Researcher: The binder covers a largely hydrophobic, helical face of an ABM domain-containing protein, along with the neighbouring loops.

The target sequence is: MSTTTPVAVVVRVEIEQARIPTFLEVGLSVALELASQVMKIDVEGSRAEPGCLRFDLLRDSQTPNAFVFYEVYKDADAVAFHKEQPHYKSWADFKAQGGVLSQTAYKMDAIDFAV

The starting minibinder is: NKKIEKEIQKDVKKLAKMLEKSSDPKTRSKFLNAVLKFLKKLNVSTMEAIYLIAYMLLKGKVPKKVLKAAVKGDSKDFYKELQ

Co-folded model of the target and the binder:
């Protein structure tokens, strides 16, 4: 039994997208590229954190503007460290500027976890 | 203000070109920073910026009336002139 239980977080995000017919396809492409650049910066920076065990970016195969972050940290201190990083703050800034339609975060307990 | 409108046209063209090159990590960071600066410069929403870039990619130039609305911060007129 581990003396430290990993902290897992699942975050589902829906990105804003164009709704005017002329721009549906190109507008969605621009929105997804912009959002994915911000999210990839967060992913790349987070994976370099000493306390980050996993940081995956997933895309909903049925909802083109929906993404999931699957995040695992060694402990609560590692989560606190993550929230102080430039790449986390860059994602927070993107959200504050209206790039996100909705976001839901789920804190998860590690019941059966492969490391 | 025609000077500001010309500047914004150049800015949007630059953003569209950077988007086309954004697959490289170094360019990716520069694109995001440029978009964030653009949003604050005009005080436009992320969606308005997305539409400006999309229009540039589709047509190669943003119409003067759309640029005027963006500079004035008039979202109602902005969406009217996009259509």
């Amino acid at each position: 039994m581990s003396t430290t239980t990993p902290v897992a977080v699942v975050v589902r995000v829906e990105i804003e997208q164009a709704r005017i017919p002329t721009f549906l396809e190109v507008g969605l492409s621009v929105a997804l590229e912009l959002a994915s650049q911000v999210m990839k910066i967060d992913v790349e920076g987070s994976r370099a954190e000493p306390g980050c065990l996993r940081f995956d970016l997933l895309r909903d195969s049925q909802t083109p503007n929906a993404f999931v972050f699957y995040e695992v940290y060694k402990d609560a201190d590692a989560v606190a460290f993550h929230k102080e990083q430039p790449h986390y703050k860059s994602w927070a800034d993107f959200k504050a500027q209206g790039g996100v339609l909705s976001q839901t975060a789920y804190k998860m307990d590690a019941i059966d976890f492969a490391v | 203000n025609k000077k500001i409108e010309k500047e914004i046209q150049k800015d949007v063209k630059k953003l569209a070109k950077m988007l086309e090159k954004s697959s490289d990590p170094k360019t990716r960071s520069k694109f995001l920073n440029a978009v964030l600066k653009f949003l604050k410069k005009l005080n436009v929403s992320t969606m308005e910026a997305i539409y400006l870039i999309a229009y540039m990619l589709l047509k190669g130039k943003v119409p003067k009336k759309v640029l005027k609305a963006a500079v004035k911060g008039d979202s109602k007129d902005f969406y009217k002139e996009l259509q």

Modeller: Every structure and binding effect here is computed, not measured. Mutations are always in the binder, the residues they touch are the target's, and each variant is built on and compared with the best design so far.

Researcher: Leu58, in helix 3, packs against Phe23 and Val26. With Leu58 to His, is the binder predicted to become less sticky?

Modeller: Yes, much less, with no reliable bound structure. A polar ring probably suits this greasy patch poorly.

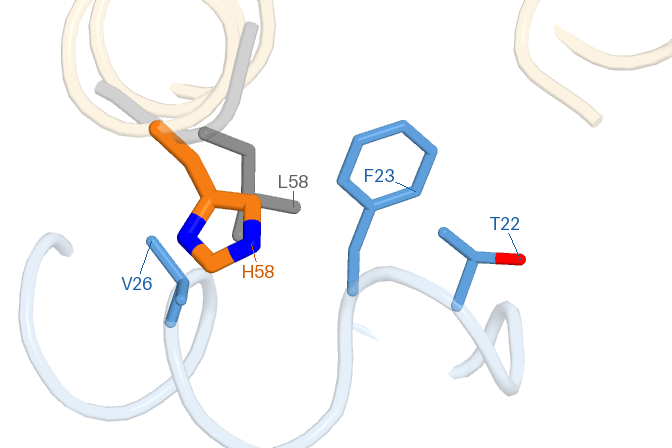
Leu58 to His, overlaid on the earlier pose near Phe23 and Val26, with the old side chain gray, the new one orange and target residues blue. Throughout, dashed lines are the polar contacts of just the one model drawn; the text follows the consensus of the predictions, so the two can differ.

Researcher: Val35, in helix 2, touches Leu34, and Met47, in helix 3, lies along Glu16, Gln17 and Ala18. Does changing both to Phe improve or spoil predicted binding?

Modeller: It spoils it badly, leaving the pose uncertain. Either ring might be too bulky.

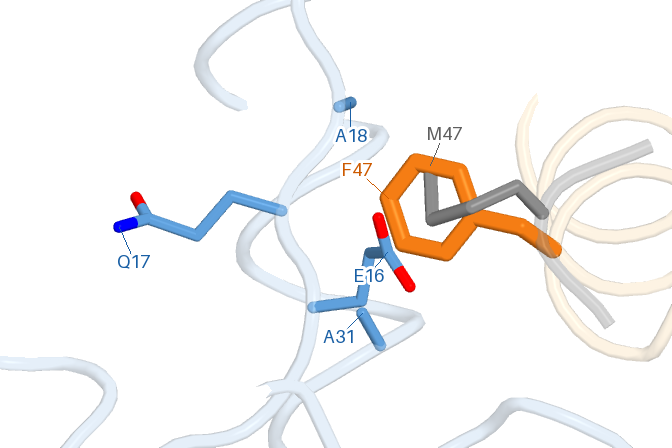
Met47 to Phe beside Glu16, Gln17 and Ala18.

Researcher: Tyr51, in helix 3, packs on Ala18, Ile20 and Phe23 and hydrogen-bonds to the backbone of Arg19 and Ile20. Good or bad: Tyr51 to Gln with Leu58 to Phe?

Modeller: Very bad in the prediction, and no dependable pose emerges. Losing tyrosine's broad ring or crowding position 58 could be responsible.

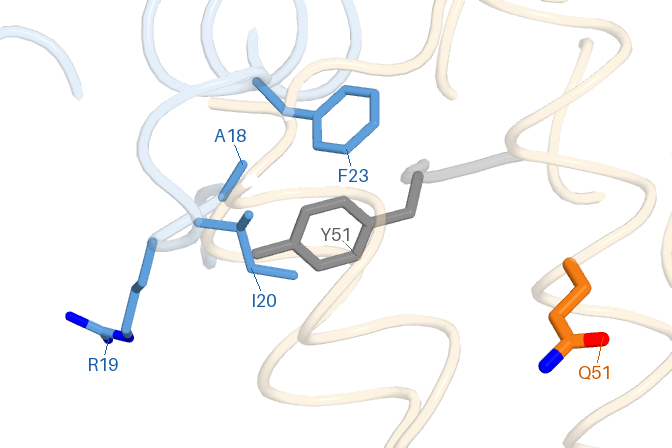
Tyr51 to Gln, overlaid on the earlier pose near Ala18, Arg19, Ile20 and Phe23.

Researcher: Thr46, in helix 3, touches Phe94, Gly98 and Gly99 and hydrogen-bonds to the Gln97 backbone. Do Thr46 to Val and Met47 to Gln, next door, make it less sticky?

Modeller: No, it is predicted to be stickier, and both carry forward. Val46 keeps those neighbours and bonds to Gln97 backbone to backbone. Gln47 hydrogen-bonds to Glu16, while the binder's Tyr79 leaves Ile20. Greasier packing at Phe94 or the new polar bond may help, but they are not separated.

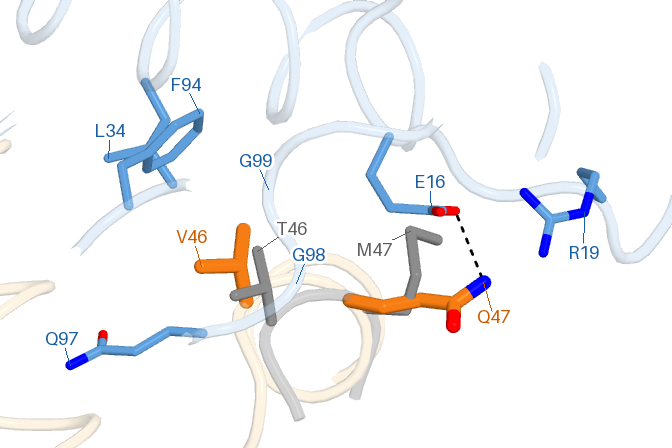
Thr46 to Val and Met47 to Gln, with Glu16, Phe94 and Gln97.

Researcher: Arg28, in helix 2, now rests on Glu33 and Gln37, close to the like charge of Lys40. Does Arg28 to Asp help or hurt?

Modeller: It hurts predicted binding severely, and the placement becomes unreliable. Aspartate may be too short for Gln37 and repelled by Glu33.

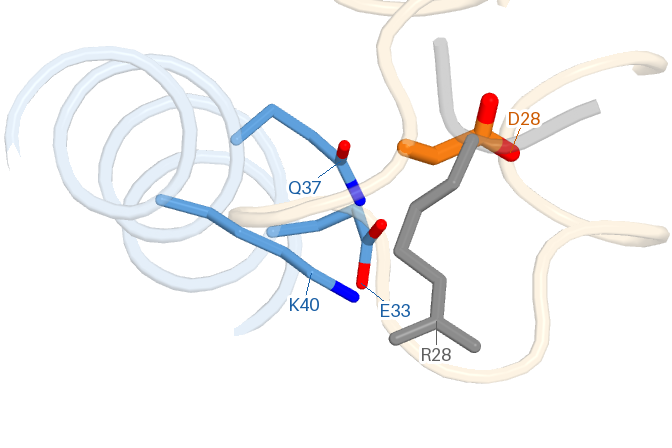
Arg28 to Asp, overlaid on the earlier pose near Glu33, Gln37 and Lys40.

Researcher: Good or bad: Tyr51 to Glu alone, at that Ala18 to Phe23 stretch?

Modeller: Bad, by the prediction. Glu51 retains Ala18 and the Arg19 backbone bond but loses Ile20 and Phe23. New contacts from the binder's Gln47, Val46's helix neighbours at 50 and 54 included, do not compensate, suggesting the ring matters.

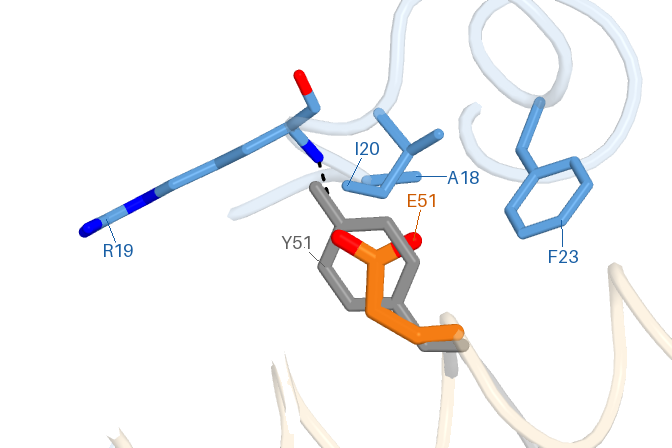
Tyr51 to Glu beside Ala18, Arg19, Ile20 and Phe23.

Researcher: Ser29 only grazes Gln37, which Arg28 also touches. Do Arg28 to Gln and Ser29 to Arg reduce stickiness?

Modeller: No, modelled binding improves, and both are kept. Each hydrogen-bonds to Gln37, and Arg29 also packs on Ile41 and forms a salt bridge with Glu44. Shifting the positive charge away from Lys40 and toward Glu44 plausibly explains the pair's gain.

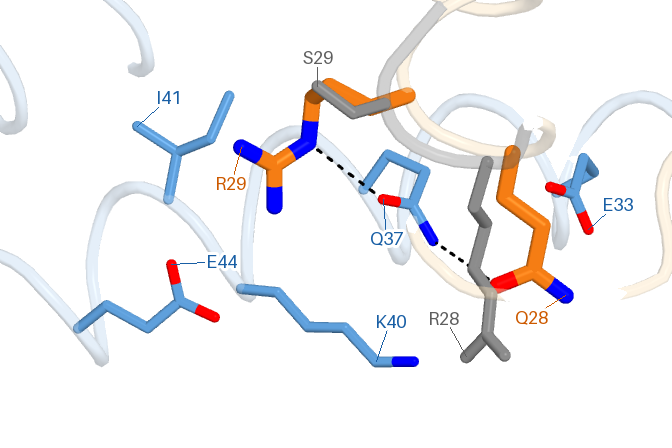
Arg28 to Gln and Ser29 to Arg, with Gln37, Lys40, Ile41 and Glu44.

Researcher: Ile50, in helix 3, contacts Glu16, Gly27, Val30 and Ala31. Does Ile50 to Val improve or spoil things?

Modeller: It improves predicted binding and joins the best design so far. Val50 keeps all but Glu16. Elsewhere, the binder's Leu39 leaves Gln97 and Gln47 loses its Glu16 hydrogen bond. These losses don't explain a gain, though a smaller side chain may sit more comfortably against the target helix.

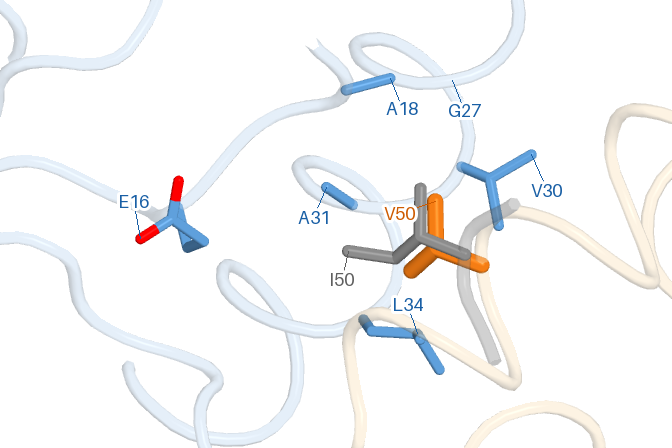
Ile50 to Val facing Gly27, Val30 and Ala31.

Researcher: Leu32, in helix 2, packs on Gln37 and Val38. Good or bad: Leu32 to Asn?

Modeller: Very bad for predicted binding. Asn32 bonds to the Gln37 backbone and touches Ile41, but gives up Val38. The binder's Gln28 and Arg29 also lose their bonds to Gln37. Despite a few new contacts elsewhere, leucine's packing seems to support this whole cluster.

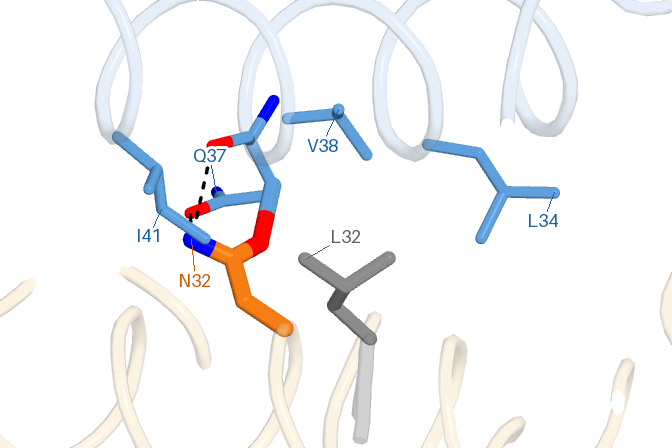
Leu32 to Asn among Gln37, Val38 and Ile41.

Researcher: Leu82, in helix 5, touches Ile20. Is Leu82 to Ile less sticky?

Modeller: No, about equally sticky in the prediction, so leucine stays. Ile82 touches Phe23 instead, apparently an even hydrophobic trade.

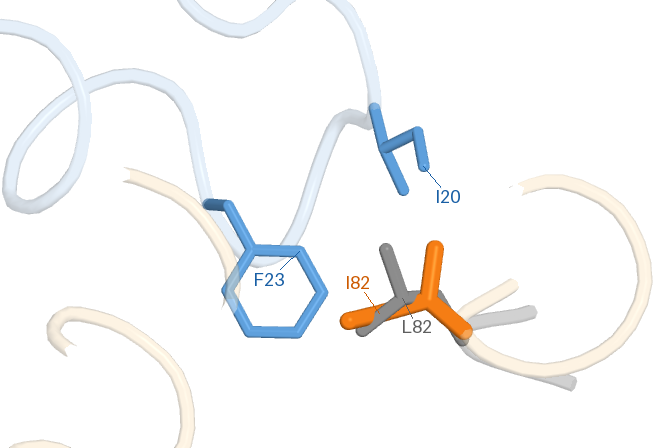
Leu82 to Ile near Ile20 and Phe23.

Researcher: Ser45, in a loop, brushes Gln97, and Gln47 rests on Glu16. Do Ser45 to Gly and Gln47 to Tyr help or hurt?

Modeller: Predicted binding drops sharply, with no trustworthy pose. Glycine could loosen the loop, or tyrosine could crowd the target. The pairing leaves that open.

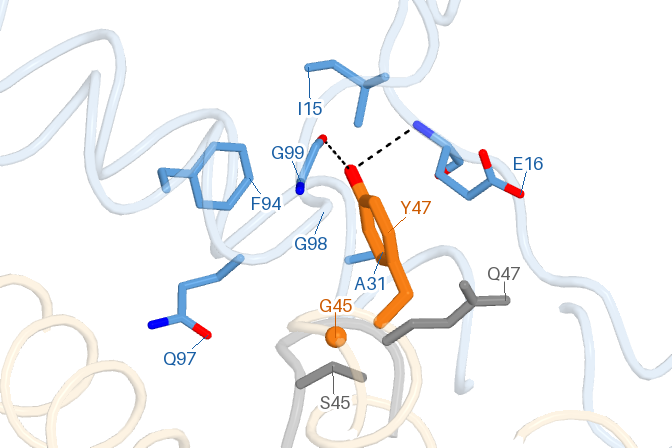
Ser45 to Gly and Gln47 to Tyr, with Glu16 and Gln97.

Researcher: Good or bad: Ser45 to Leu alone, at that light contact with Gln97?

Modeller: Very bad, says the prediction, with the pose again unresolved. So slight a contact can't explain it. Serine may stabilise the start of helix 3, which neither leucine nor glycine would do as well.

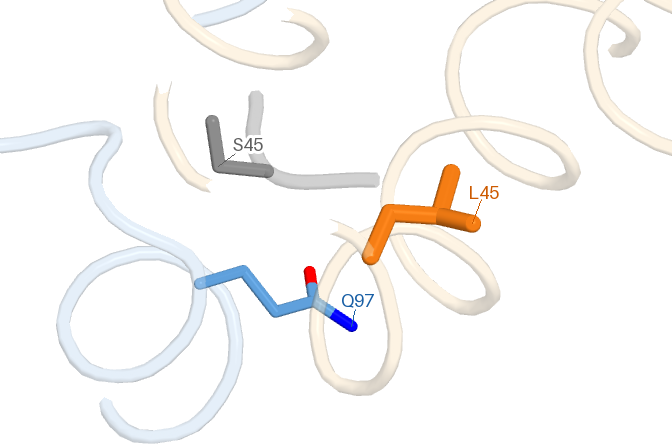
Ser45 to Leu, overlaid on the earlier pose near Gln97.

Researcher: Leu57, in helix 3, packs on Val26. Does Leu57 to Met cost stickiness?

Modeller: No, predicted binding is about the same, and leucine remains. Met57 also covers Val26, probably because it is similarly greasy.

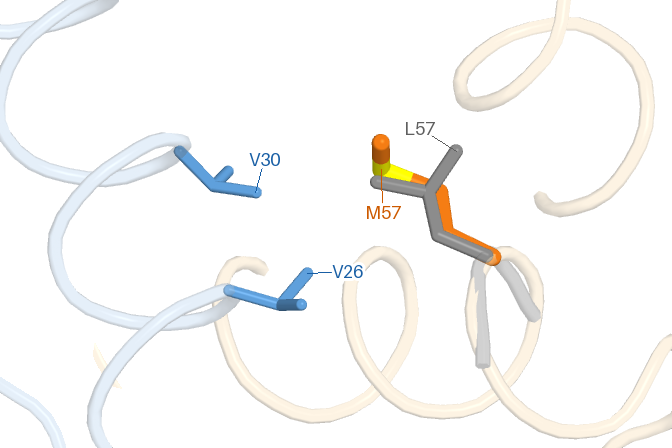
Leu57 to Met beside Val26 and Val30.

Researcher: Ala54, in the same helix, also touches Val26. Does Ala54 to Val improve or spoil the fit?

Modeller: It greatly spoils predicted binding, and no convincing complex forms. The helices probably approach too closely here for a branched side chain.

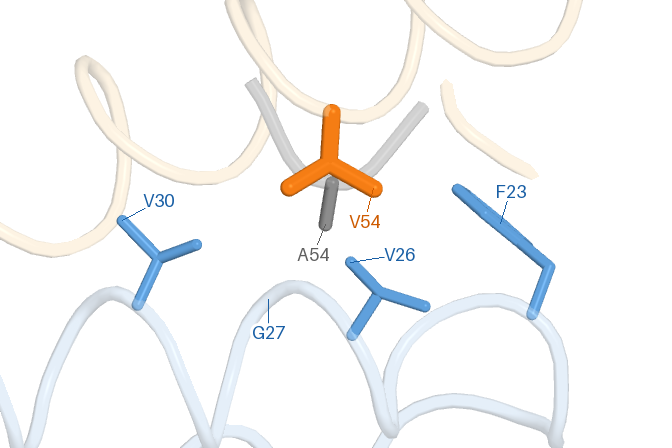
Ala54 to Val facing Phe23, Val26, Gly27 and Val30.

Researcher: Val46 sits against Phe94 and Gln97 through Gly99, and Leu57 against Val26. Good or bad: Val46 to Ala with Leu57 to His?

Modeller: Very bad as modelled, without a settled pose. Both reduce hydrophobic packing potential, so either could be at fault.

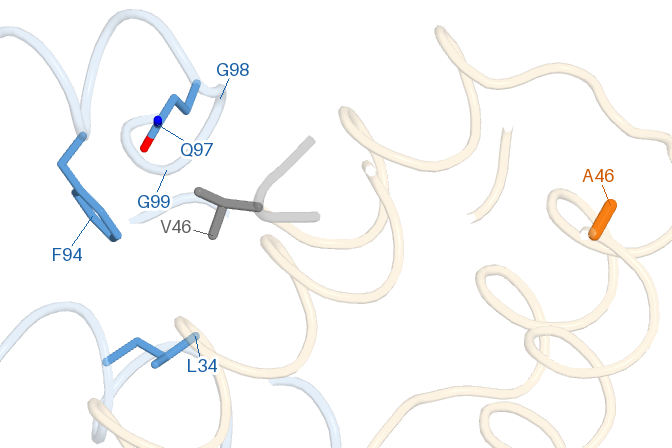
Val46 to Ala, overlaid on the earlier pose near Phe94, Gln97, Gly98 and Gly99.

Researcher: Leu19, in helix 1, touches Val30 and Glu33. Is Leu19 to Ile less sticky?

Modeller: No, it is predicted to be about as sticky, and is not adopted. Ile19 keeps both contacts, so either shape seems to fit.

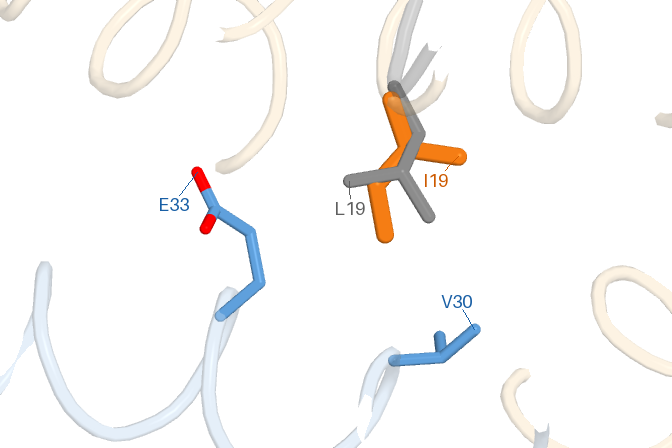
Leu19 to Ile beside Val30 and Glu33.

Researcher: Gln47 touches Glu16, and Val50 touches Gly27, Val30 and Ala31. Do Gln47 to Met and Val50 to Ile help or hurt?

Modeller: They hurt predicted binding, so neither is kept. Met47 regains Gln17 and Ala18, while Ile50 has the same partners as valine. The result fits the earlier preference for Val50, but leaves position 47's share unknown.

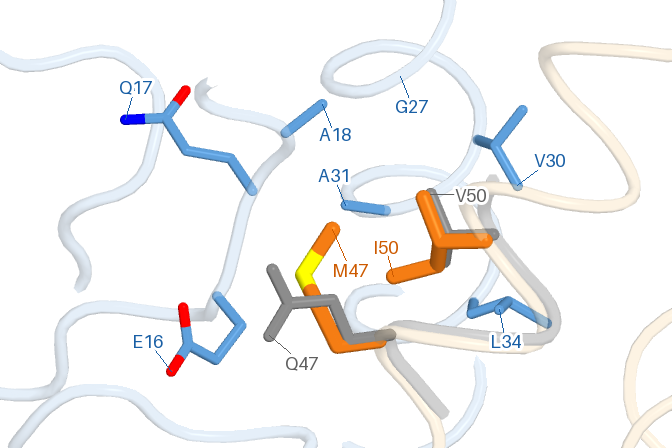
Gln47 to Met and Val50 to Ile, with Glu16, Ala18, Gly27 and Val30.

Researcher: Which design comes out best overall?

Modeller: The one with Gln28, Arg29, Val46, Gln47 and Val50. Its interface is confidently modelled, and its predicted binding is far better than at the start.

Its sequence is: NKKIEKEIQKDVKKLAKMLEKSSDPKTQRKFLNAVLKFLKKLNVSVQEAVYLIAYMLLKGKVPKKVLKAAVKGDSKDFYKELQ

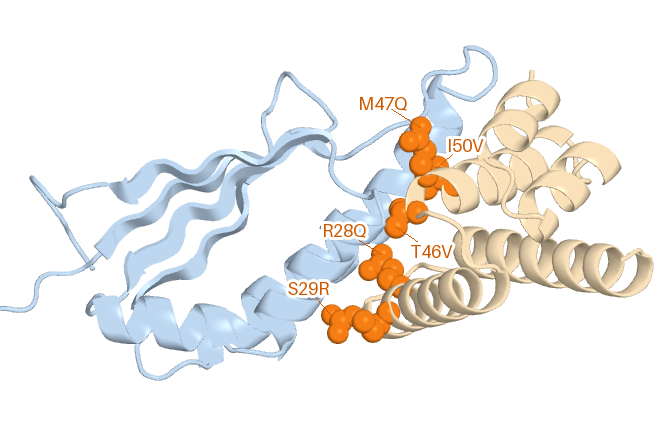
The final complex, with the target pale blue, the binder pale orange and the changed side chains as orange spheres.

Researcher: What does this target want from a binder?

Modeller: The predictions favor a close-fitting hydrophobic core on binder helix 3: small Val50 and Ala54 against the target helix, aromatic Tyr51 over Ile20 and Phe23, and Leu58 on Phe23 and Val26. Leu32 covers Val38, and Ser45 is best retained. Val46 by Phe94 and Gln47 by Glu16 are favored as a pair, as are Gln28 and Arg29, which engage Gln37 and Glu44. Binder positions 19, 57 and 82 tolerate similar hydrophobic residues. The predictions disfavor extra bulk at 50 or 54, acids at 28 or 51, and polar replacements for Leu32 or Leu58.